Engineer: The target is a DUF2195 family protein from Salmonella enterica: MDNPLAECVDIHPVHRQEMDNLTILKTTVTLKKSTGECGCFSTLINYTSLLAQDVEGYGRGSAYSLQEGNISLAKMQGRYPFSFVLSVDNQSVRDQKLALMIRCTPPL

The starting minibinder is: MKYVKFRFKLEKTTKDGKEEYKFSIEALDDPEEKLSKRARIQLTSEISQFLTEYEEGGEIEVTIPNN

The predicted pose of the binder on its target:
Amino acid sequence: MDNPLAECVDIHPVHRQEMDNLTILKTTVTLKKSTGECGCFSTLINYTSLLAQDVEGYGRGSAYSLQEGNISLAKMQGRYPFSFVLSVDNQSVRDQKLALMIRCTPPL
Amino acid sequence: MKYVKFRFKLEKTTKDGKEEYKFSIEALDDPEEKLSKRARIQLTSEISQFLTEYEEGGEIEVTIPNN
Repeated sequence: MDNPLAECVDIHPVHRQEMDNLTILKTTVTLKKSTGECGCFSTLINYTSLLAQDVEGYGRGSAYSLQEGNISLAKMQGRYPFSFVLSVDNQSVRDQKLALMIRCTPPL
Repeated sequence: MKYVKFRFKLEKTTKDGKEEYKFSIEALDDPEEKLSKRARIQLTSEISQFLTEYEEGGEIEVTIPNN
């Protein structure tokens, strides 16, 4: 499976926006079924942002992400707007393609 | 358990039909406190949640465990 969360979570980008030094991706998150049905241990999912050119290296242990965060899906029903911080230094990523990757949050 | 506090502030203004934003994060404890990886992830998560809920501007304070 190319996306372990594809059967339970869709993230639909709306637009990329800059807010001062931040690069934000405004999205609509759709929860199709529980994260447990995708094998997660909780309703918390982890996201990482990276330059699109770095996506191939990410899966080989090359972890040059721009930002990493968690979102809780516990209160989401259906479609939920969410703004992802992709960068805290928008100058360094200006005009560059960015990628958003999601996964189950690792257990503690 | 150690905690660190931050204040997020977003100001949105419209000037000549253009939206301008000023975003700031203030460390309310020691600004040179080193954050664990987990704390940095939670900080990013809290910023994302703040921007989702306060896209027209606002100010909140968050407390994050630094462990």

Analyst: All structures and binding outcomes here are computer predictions, not measurements.

Engineer: Round one is S45Y/L51Y, in the binder's helix. S45 touches target N70 and hydrogen-bonds to its backbone, while L51 rests against target I24. Is the pair harmful or helpful?

Analyst: Very harmful, as predicted, so the starting design stays. The variant finds no reliable binding position. Two bulky rings may crowd the interface, though neither can be blamed individually.

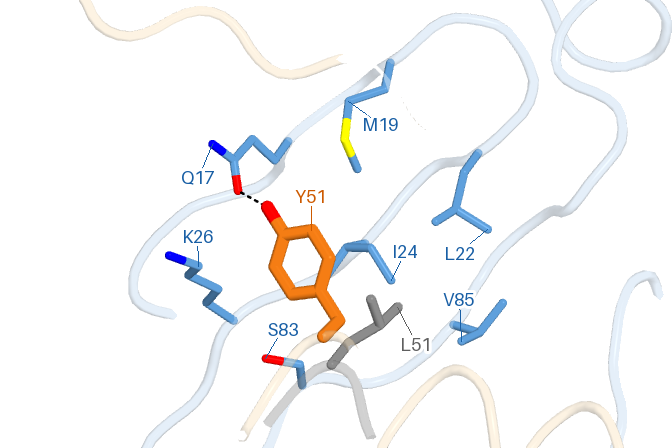
L51Y near target M19, L22 and I24, with the old side chain gray, the new one orange and target residues blue. The close-ups each come from a single predicted structure, whose polar contacts are dashed; only those that persist from model to model count as bonds in the text.

Engineer: Next is Y21A/I41L. Binder Y21, on the second strand, hydrogen-bonds to target Q17 and touches M19. Helix residue I41 lies against target E68 and G69. Claim: this variant binds better. Agree or disagree?

Analyst: Disagree; predicted binding is far worse, with no convincing complex. Alanine lacks tyrosine's ring and hydroxyl, and leucine branches differently from isoleucine. Either change could matter.

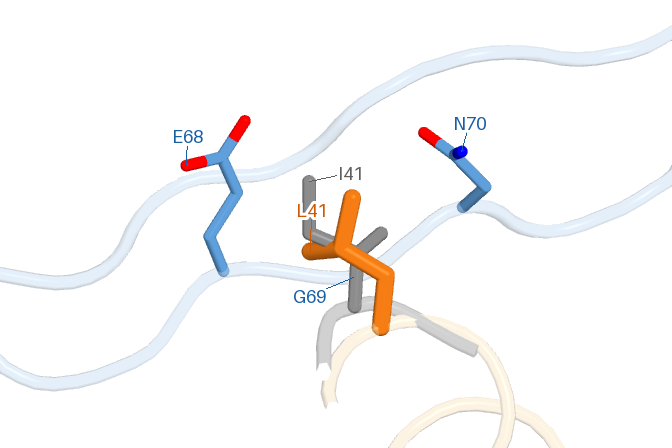
I41L beside target E68, G69 and N70.

Engineer: Predict the outcome of L10I/K22Q. On the binder's strands, L10 touches target M19 and K22 grazes target D20.

Analyst: Complex formation is predicted to be disfavoured. I10 has no lasting target contact, and Q22 still only grazes D20. Binder F23 picks up M19, but binder E55 loses its salt bridge to target K26, suggesting a shift in the fit.

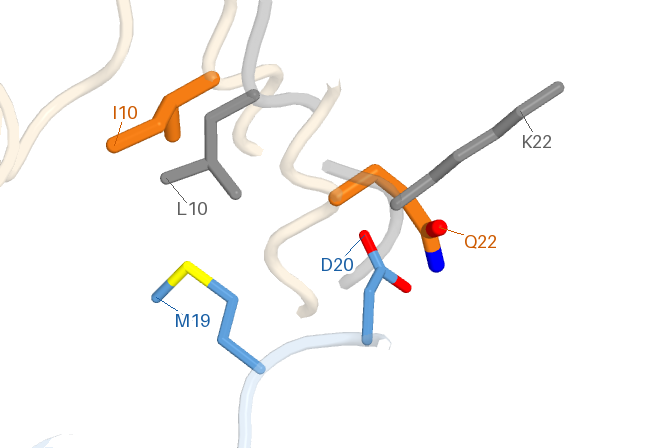
L10I/K22Q with target M19 and D20.

Engineer: Does F23M/E55Y harm or help? Binder F23 leans on target L22 and makes a backbone hydrogen bond with D20. E55, in a loop, pairs with target K26.

Analyst: It does great harm in the prediction, leaving no dependable arrangement. Methionine trades a rigid ring for a flexible chain, and tyrosine cannot form a salt bridge, so two anchors may weaken together.

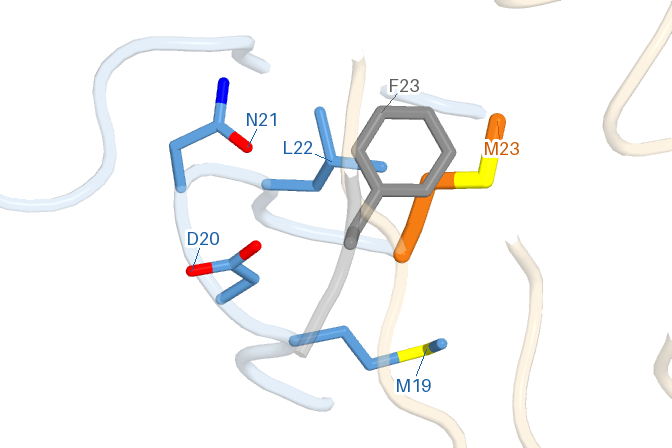
F23M near target M19, D20, N21 and L22.

Engineer: F23R/S45Y changes the binder residues meeting target D20 and L22, and N70. Would you agree that it binds better?

Analyst: No; it is expected to bind far worse, and its placement is uncertain. Arginine brings charge beside a hydrophobic leucine. S45Y has now appeared in two heavy losses, but never alone.

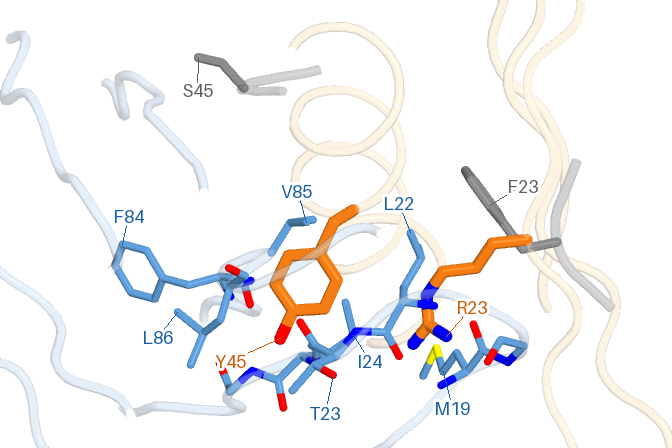
F23R/S45Y overlaid on the earlier design's pose, with target residues including D20, L22 and V85.

Engineer: What do you predict for S36T/S48A? Binder loop residue S36 has no regular target contact. Helix residue S48 touches target F82 and hydrogen-bonds to Y47 and the V85 backbone.

Analyst: Complex formation is predicted to be favoured, making this the current lead. T36 stays off the target, while A48 keeps the F82 contact and gives up both hydrogen bonds. Alanine suits helices and nonpolar neighbours, which may compensate, though T36 could also contribute.

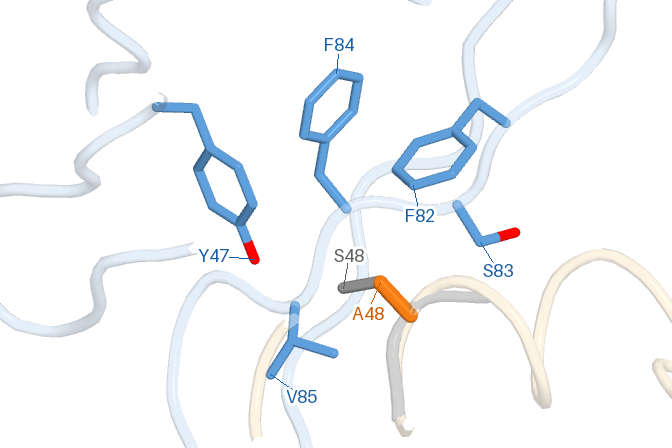
S48A among target Y47, F82, S83, F84 and V85.

Engineer: On that lead, is R38K/I41L harmful or helpful? Binder R38 just brushes target L108, and I41 covers target E68 and G69.

Analyst: Severely harmful, by prediction, with no trustworthy complex. Lysine keeps the charge at a marginal contact, so I suspect I41L more. Glycine exposes the target's backbone, which may demand a precise shape.

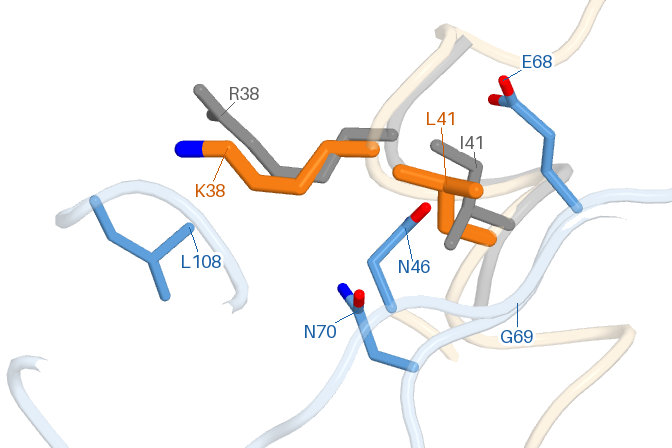
I41L/R38K with target E68, G69, N70 and L108.

Engineer: Claim: F23K/L51I outbinds the current lead. Binder F23 meets target D20 and L22, and L51 meets target I24. Agree?

Analyst: Disagree; modelled binding is worse. K23 touches D20 and L22 and hydrogen-bonds to target N21, but the backbone bond to D20 goes. I51 reaches target M19 as well as I24. Losing the ring and backbone bond may outweigh those additions.

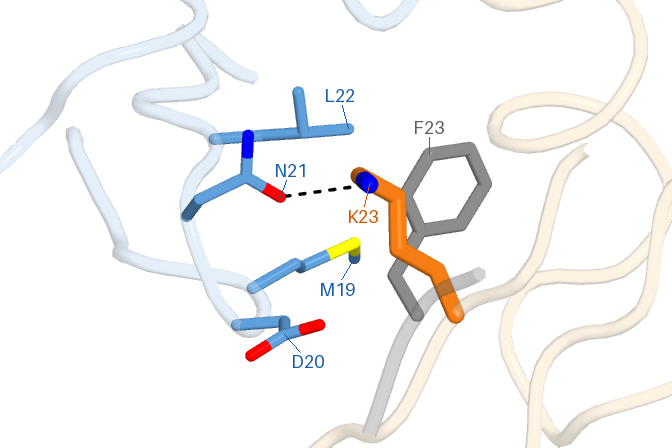
F23K beside target M19, D20, N21 and L22.

Engineer: Predict the effect of M1P/I25A/D29N. Binder M1 and D29 are in loops and I25 is on the second strand, none in sustained contact with the target.

Analyst: The complex is predicted to be favoured, and all three carry forward into the current lead. The new residues make no lasting target contact either, so contacts don't explain the gain.

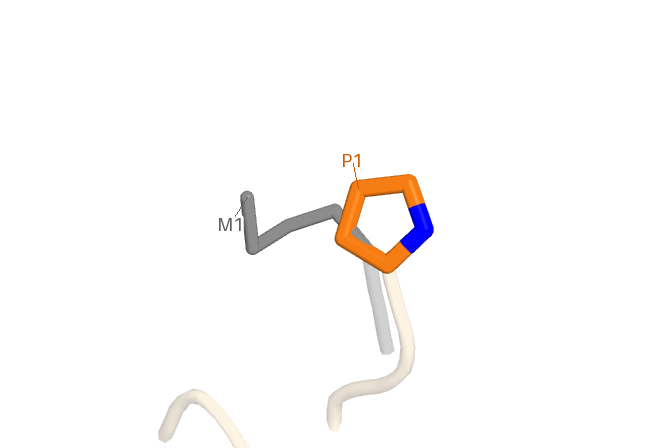
M1P, with no target residue close enough to be drawn.

Engineer: Is I41L/L51F/T52P harmful or helpful? Binder I41 touches target E68 and G69, and L51 touches I24. T52 meets target F82 and hydrogen-bonds to the S83 backbone.

Analyst: Predicted to be very harmful, with no settled binding position. Proline removes the hydroxyl and tends to disrupt helices, but the other two substitutions could share the blame.

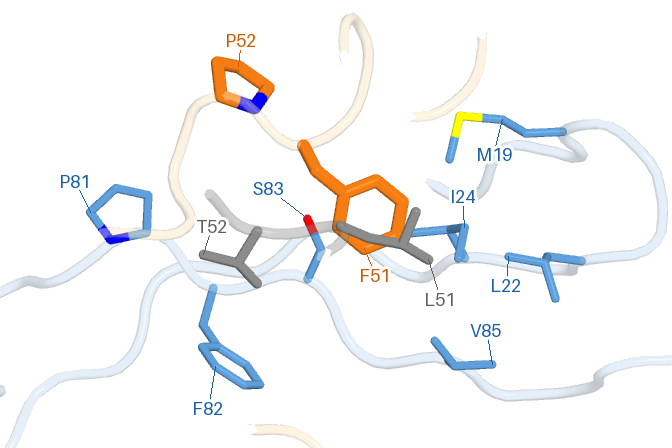
L51F/T52P near target L22, I24, F82 and S83.

Engineer: Claim: Y21P/T44S is the better binder. Y21 engages target Q17 and M19, while helix residue T44 hydrogen-bonds to target Q67 and touches E68. Agree or disagree?

Analyst: Disagree; computed binding is far worse. P21 keeps M19 but loses the Q17 bond, and S44 keeps Q67 but loses E68. Binder F23 gains M19, while S45 stops nestling against N70. Proline probably distorts the strand, and serine lacks threonine's methyl for packing.

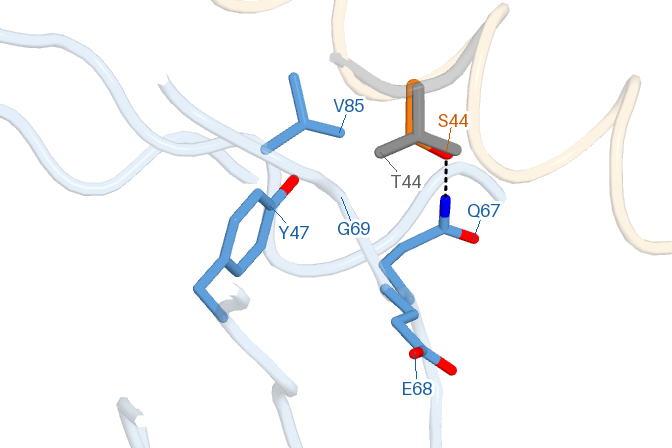
T44S with target Y47, Q67, E68, G69 and V85.

Engineer: Predict Y21W/I41T. Binder Y21 bonds to target Q17 and touches M19, and I41 sits on target E68 and G69.

Analyst: Complex formation is predicted to be strongly disfavoured. W21 retains M19 and T41 retains both partners, but the Q17 bond goes, as do binder F23's backbone bond to D20 and E55's salt bridge to K26. The larger ring or the smaller, polar threonine may unsettle the whole interface.

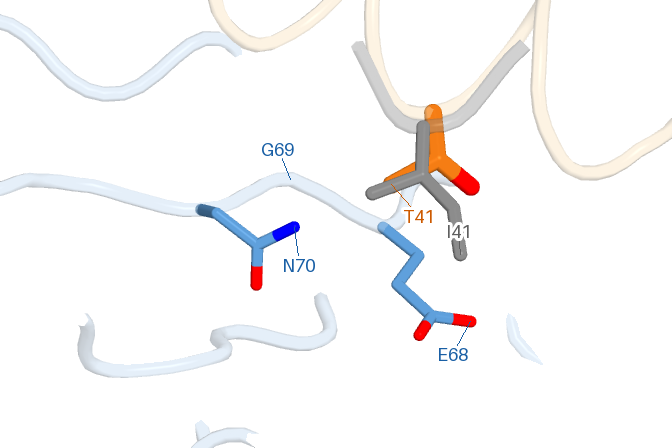
I41T against target E68, G69 and N70.

Engineer: Will E19L/R38Q/A48L harm or help? Binder E19, on the second strand, skims target Q17. R38 skims target L108, and A48 touches F82.

Analyst: The prediction is great harm, with no credible complex. Two of those contacts are marginal, so the likeliest cause is leucine overfilling the space at position 48, though it isn't tested alone.

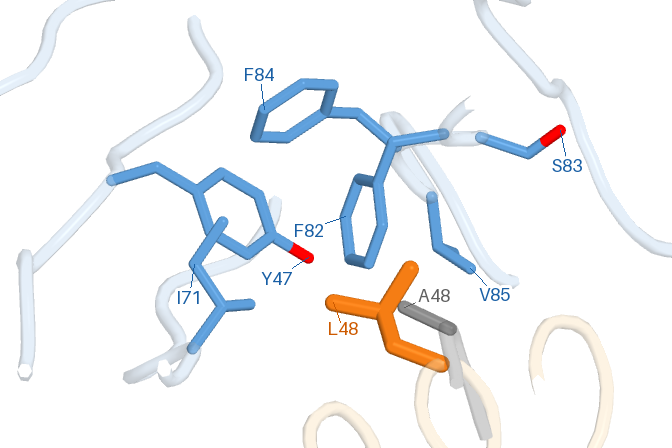
A48L among target Y47, I71, F82 and V85.

Engineer: Claim: E19D/E55Q improves binding. Binder E19 hardly reaches target Q17, and E55 forms the salt bridge with target K26. Agree?

Analyst: Disagree; binding is expected to be far worse, and no position is dependable. Glutamine keeps glutamate's size without its charge, suggesting the salt bridge matters, although E19D may contribute.

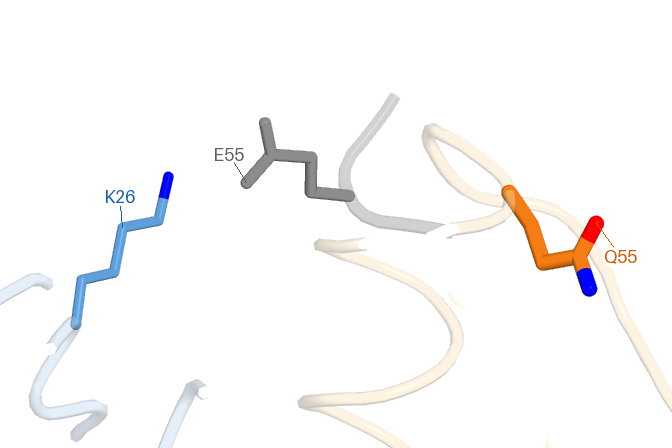
E55Q overlaid on the earlier design's pose, beside target K26.

Engineer: What is your prediction for A27V/L51I? Binder strand residue A27 has no persistent target contact, and L51 touches target I24.

Analyst: Complex formation is predicted to be favoured, and this becomes the current lead. V27 stays off the target, while I51 contacts M19, L22 and I24, plausibly filling that hydrophobic patch better. This points to F23K as the problem in round eight, although valine might also help here by steadying its strand.

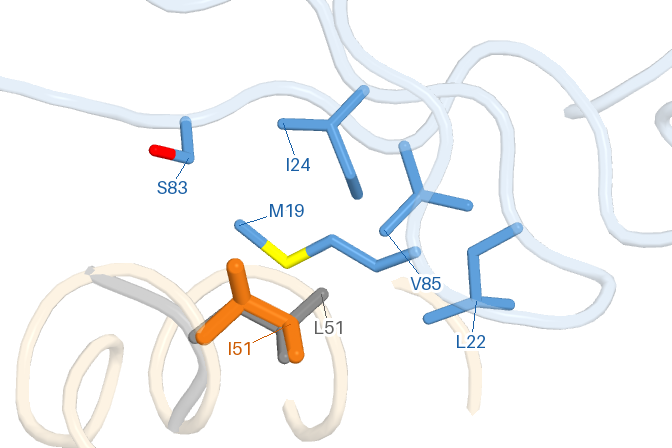
L51I with target M19, L22, I24, S83 and V85.

Engineer: Is I41V/I47W harmful or helpful? In the binder's helix, I41 lies on target E68 and G69, and I47 on target V85.

Analyst: Very harmful in the prediction, with no reliable fit. Valine may leave a gap, and tryptophan may be too large against V85.

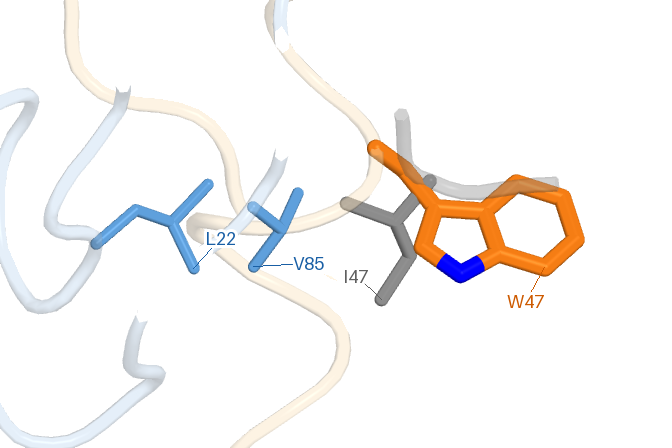
I47W overlaid on the earlier design's pose, near target L22 and V85.

Engineer: Claim: T44N/I47W/T52V beats the current lead. Binder T44 meets target Q67 and E68, I47 meets V85, and T52 meets F82 and the S83 backbone. Agree or disagree?

Analyst: Disagree; predicted binding is far worse, without a convincing complex. Asparagine changes the hydrogen-bond geometry, tryptophan again adds bulk, and valine lacks the hydroxyl for S83. Their effects can't be separated.

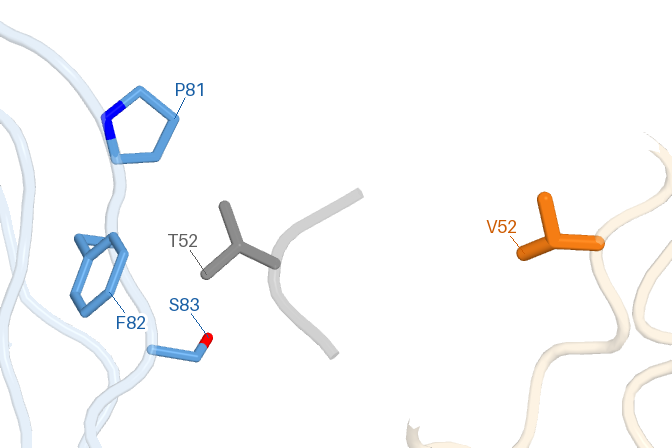
T52V overlaid on the earlier design's pose, near target P81, F82 and S83.

Engineer: Which design is best overall?

Analyst: The one carrying M1P/I25A/A27V/D29N/S36T/S48A/L51I, predicted to bind far better than the start, with a confidently modelled interface: PKYVKFRFKLEKTTKDGKEEYKFSAEVLNDPEEKLTKRARIQLTSEIAQFITEYEEGGEIEVTIPNN

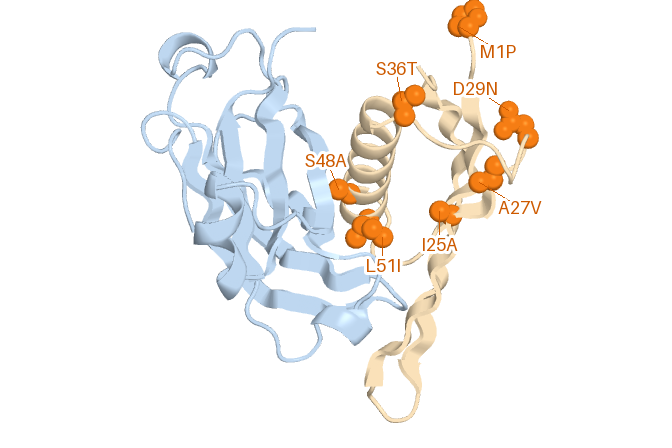
The whole final complex, with the target pale blue, the binder pale orange and side chains differing from the start as orange spheres.

Engineer: What does this target want from a binder?

Analyst: The predictions favor a strand and a helix fitted closely to its strands and the D20 loop. On the binder's strand, keep Y21 for Q17 and M19, and F23 for L22 and the backbone bond with D20.

Along the helix, they favor isoleucine at 41 over E68 and G69, at 47 against V85, and at 51 against M19, L22 and I24, with a small alanine at 48 beside F82. Compact hydroxyl residues supply hydrogen bonds: T44 to Q67, S45 to the N70 backbone and T52 to the S83 backbone. Just beyond, a negative charge at 55 pairs with K26.

Variants with bulkier helix residues, prolines at contact positions, a positive charge at 23, no charge at 55 or any tested replacement of I41 all fare worse in the predictions. Since substitutions always come in groups, these preferences remain inferences.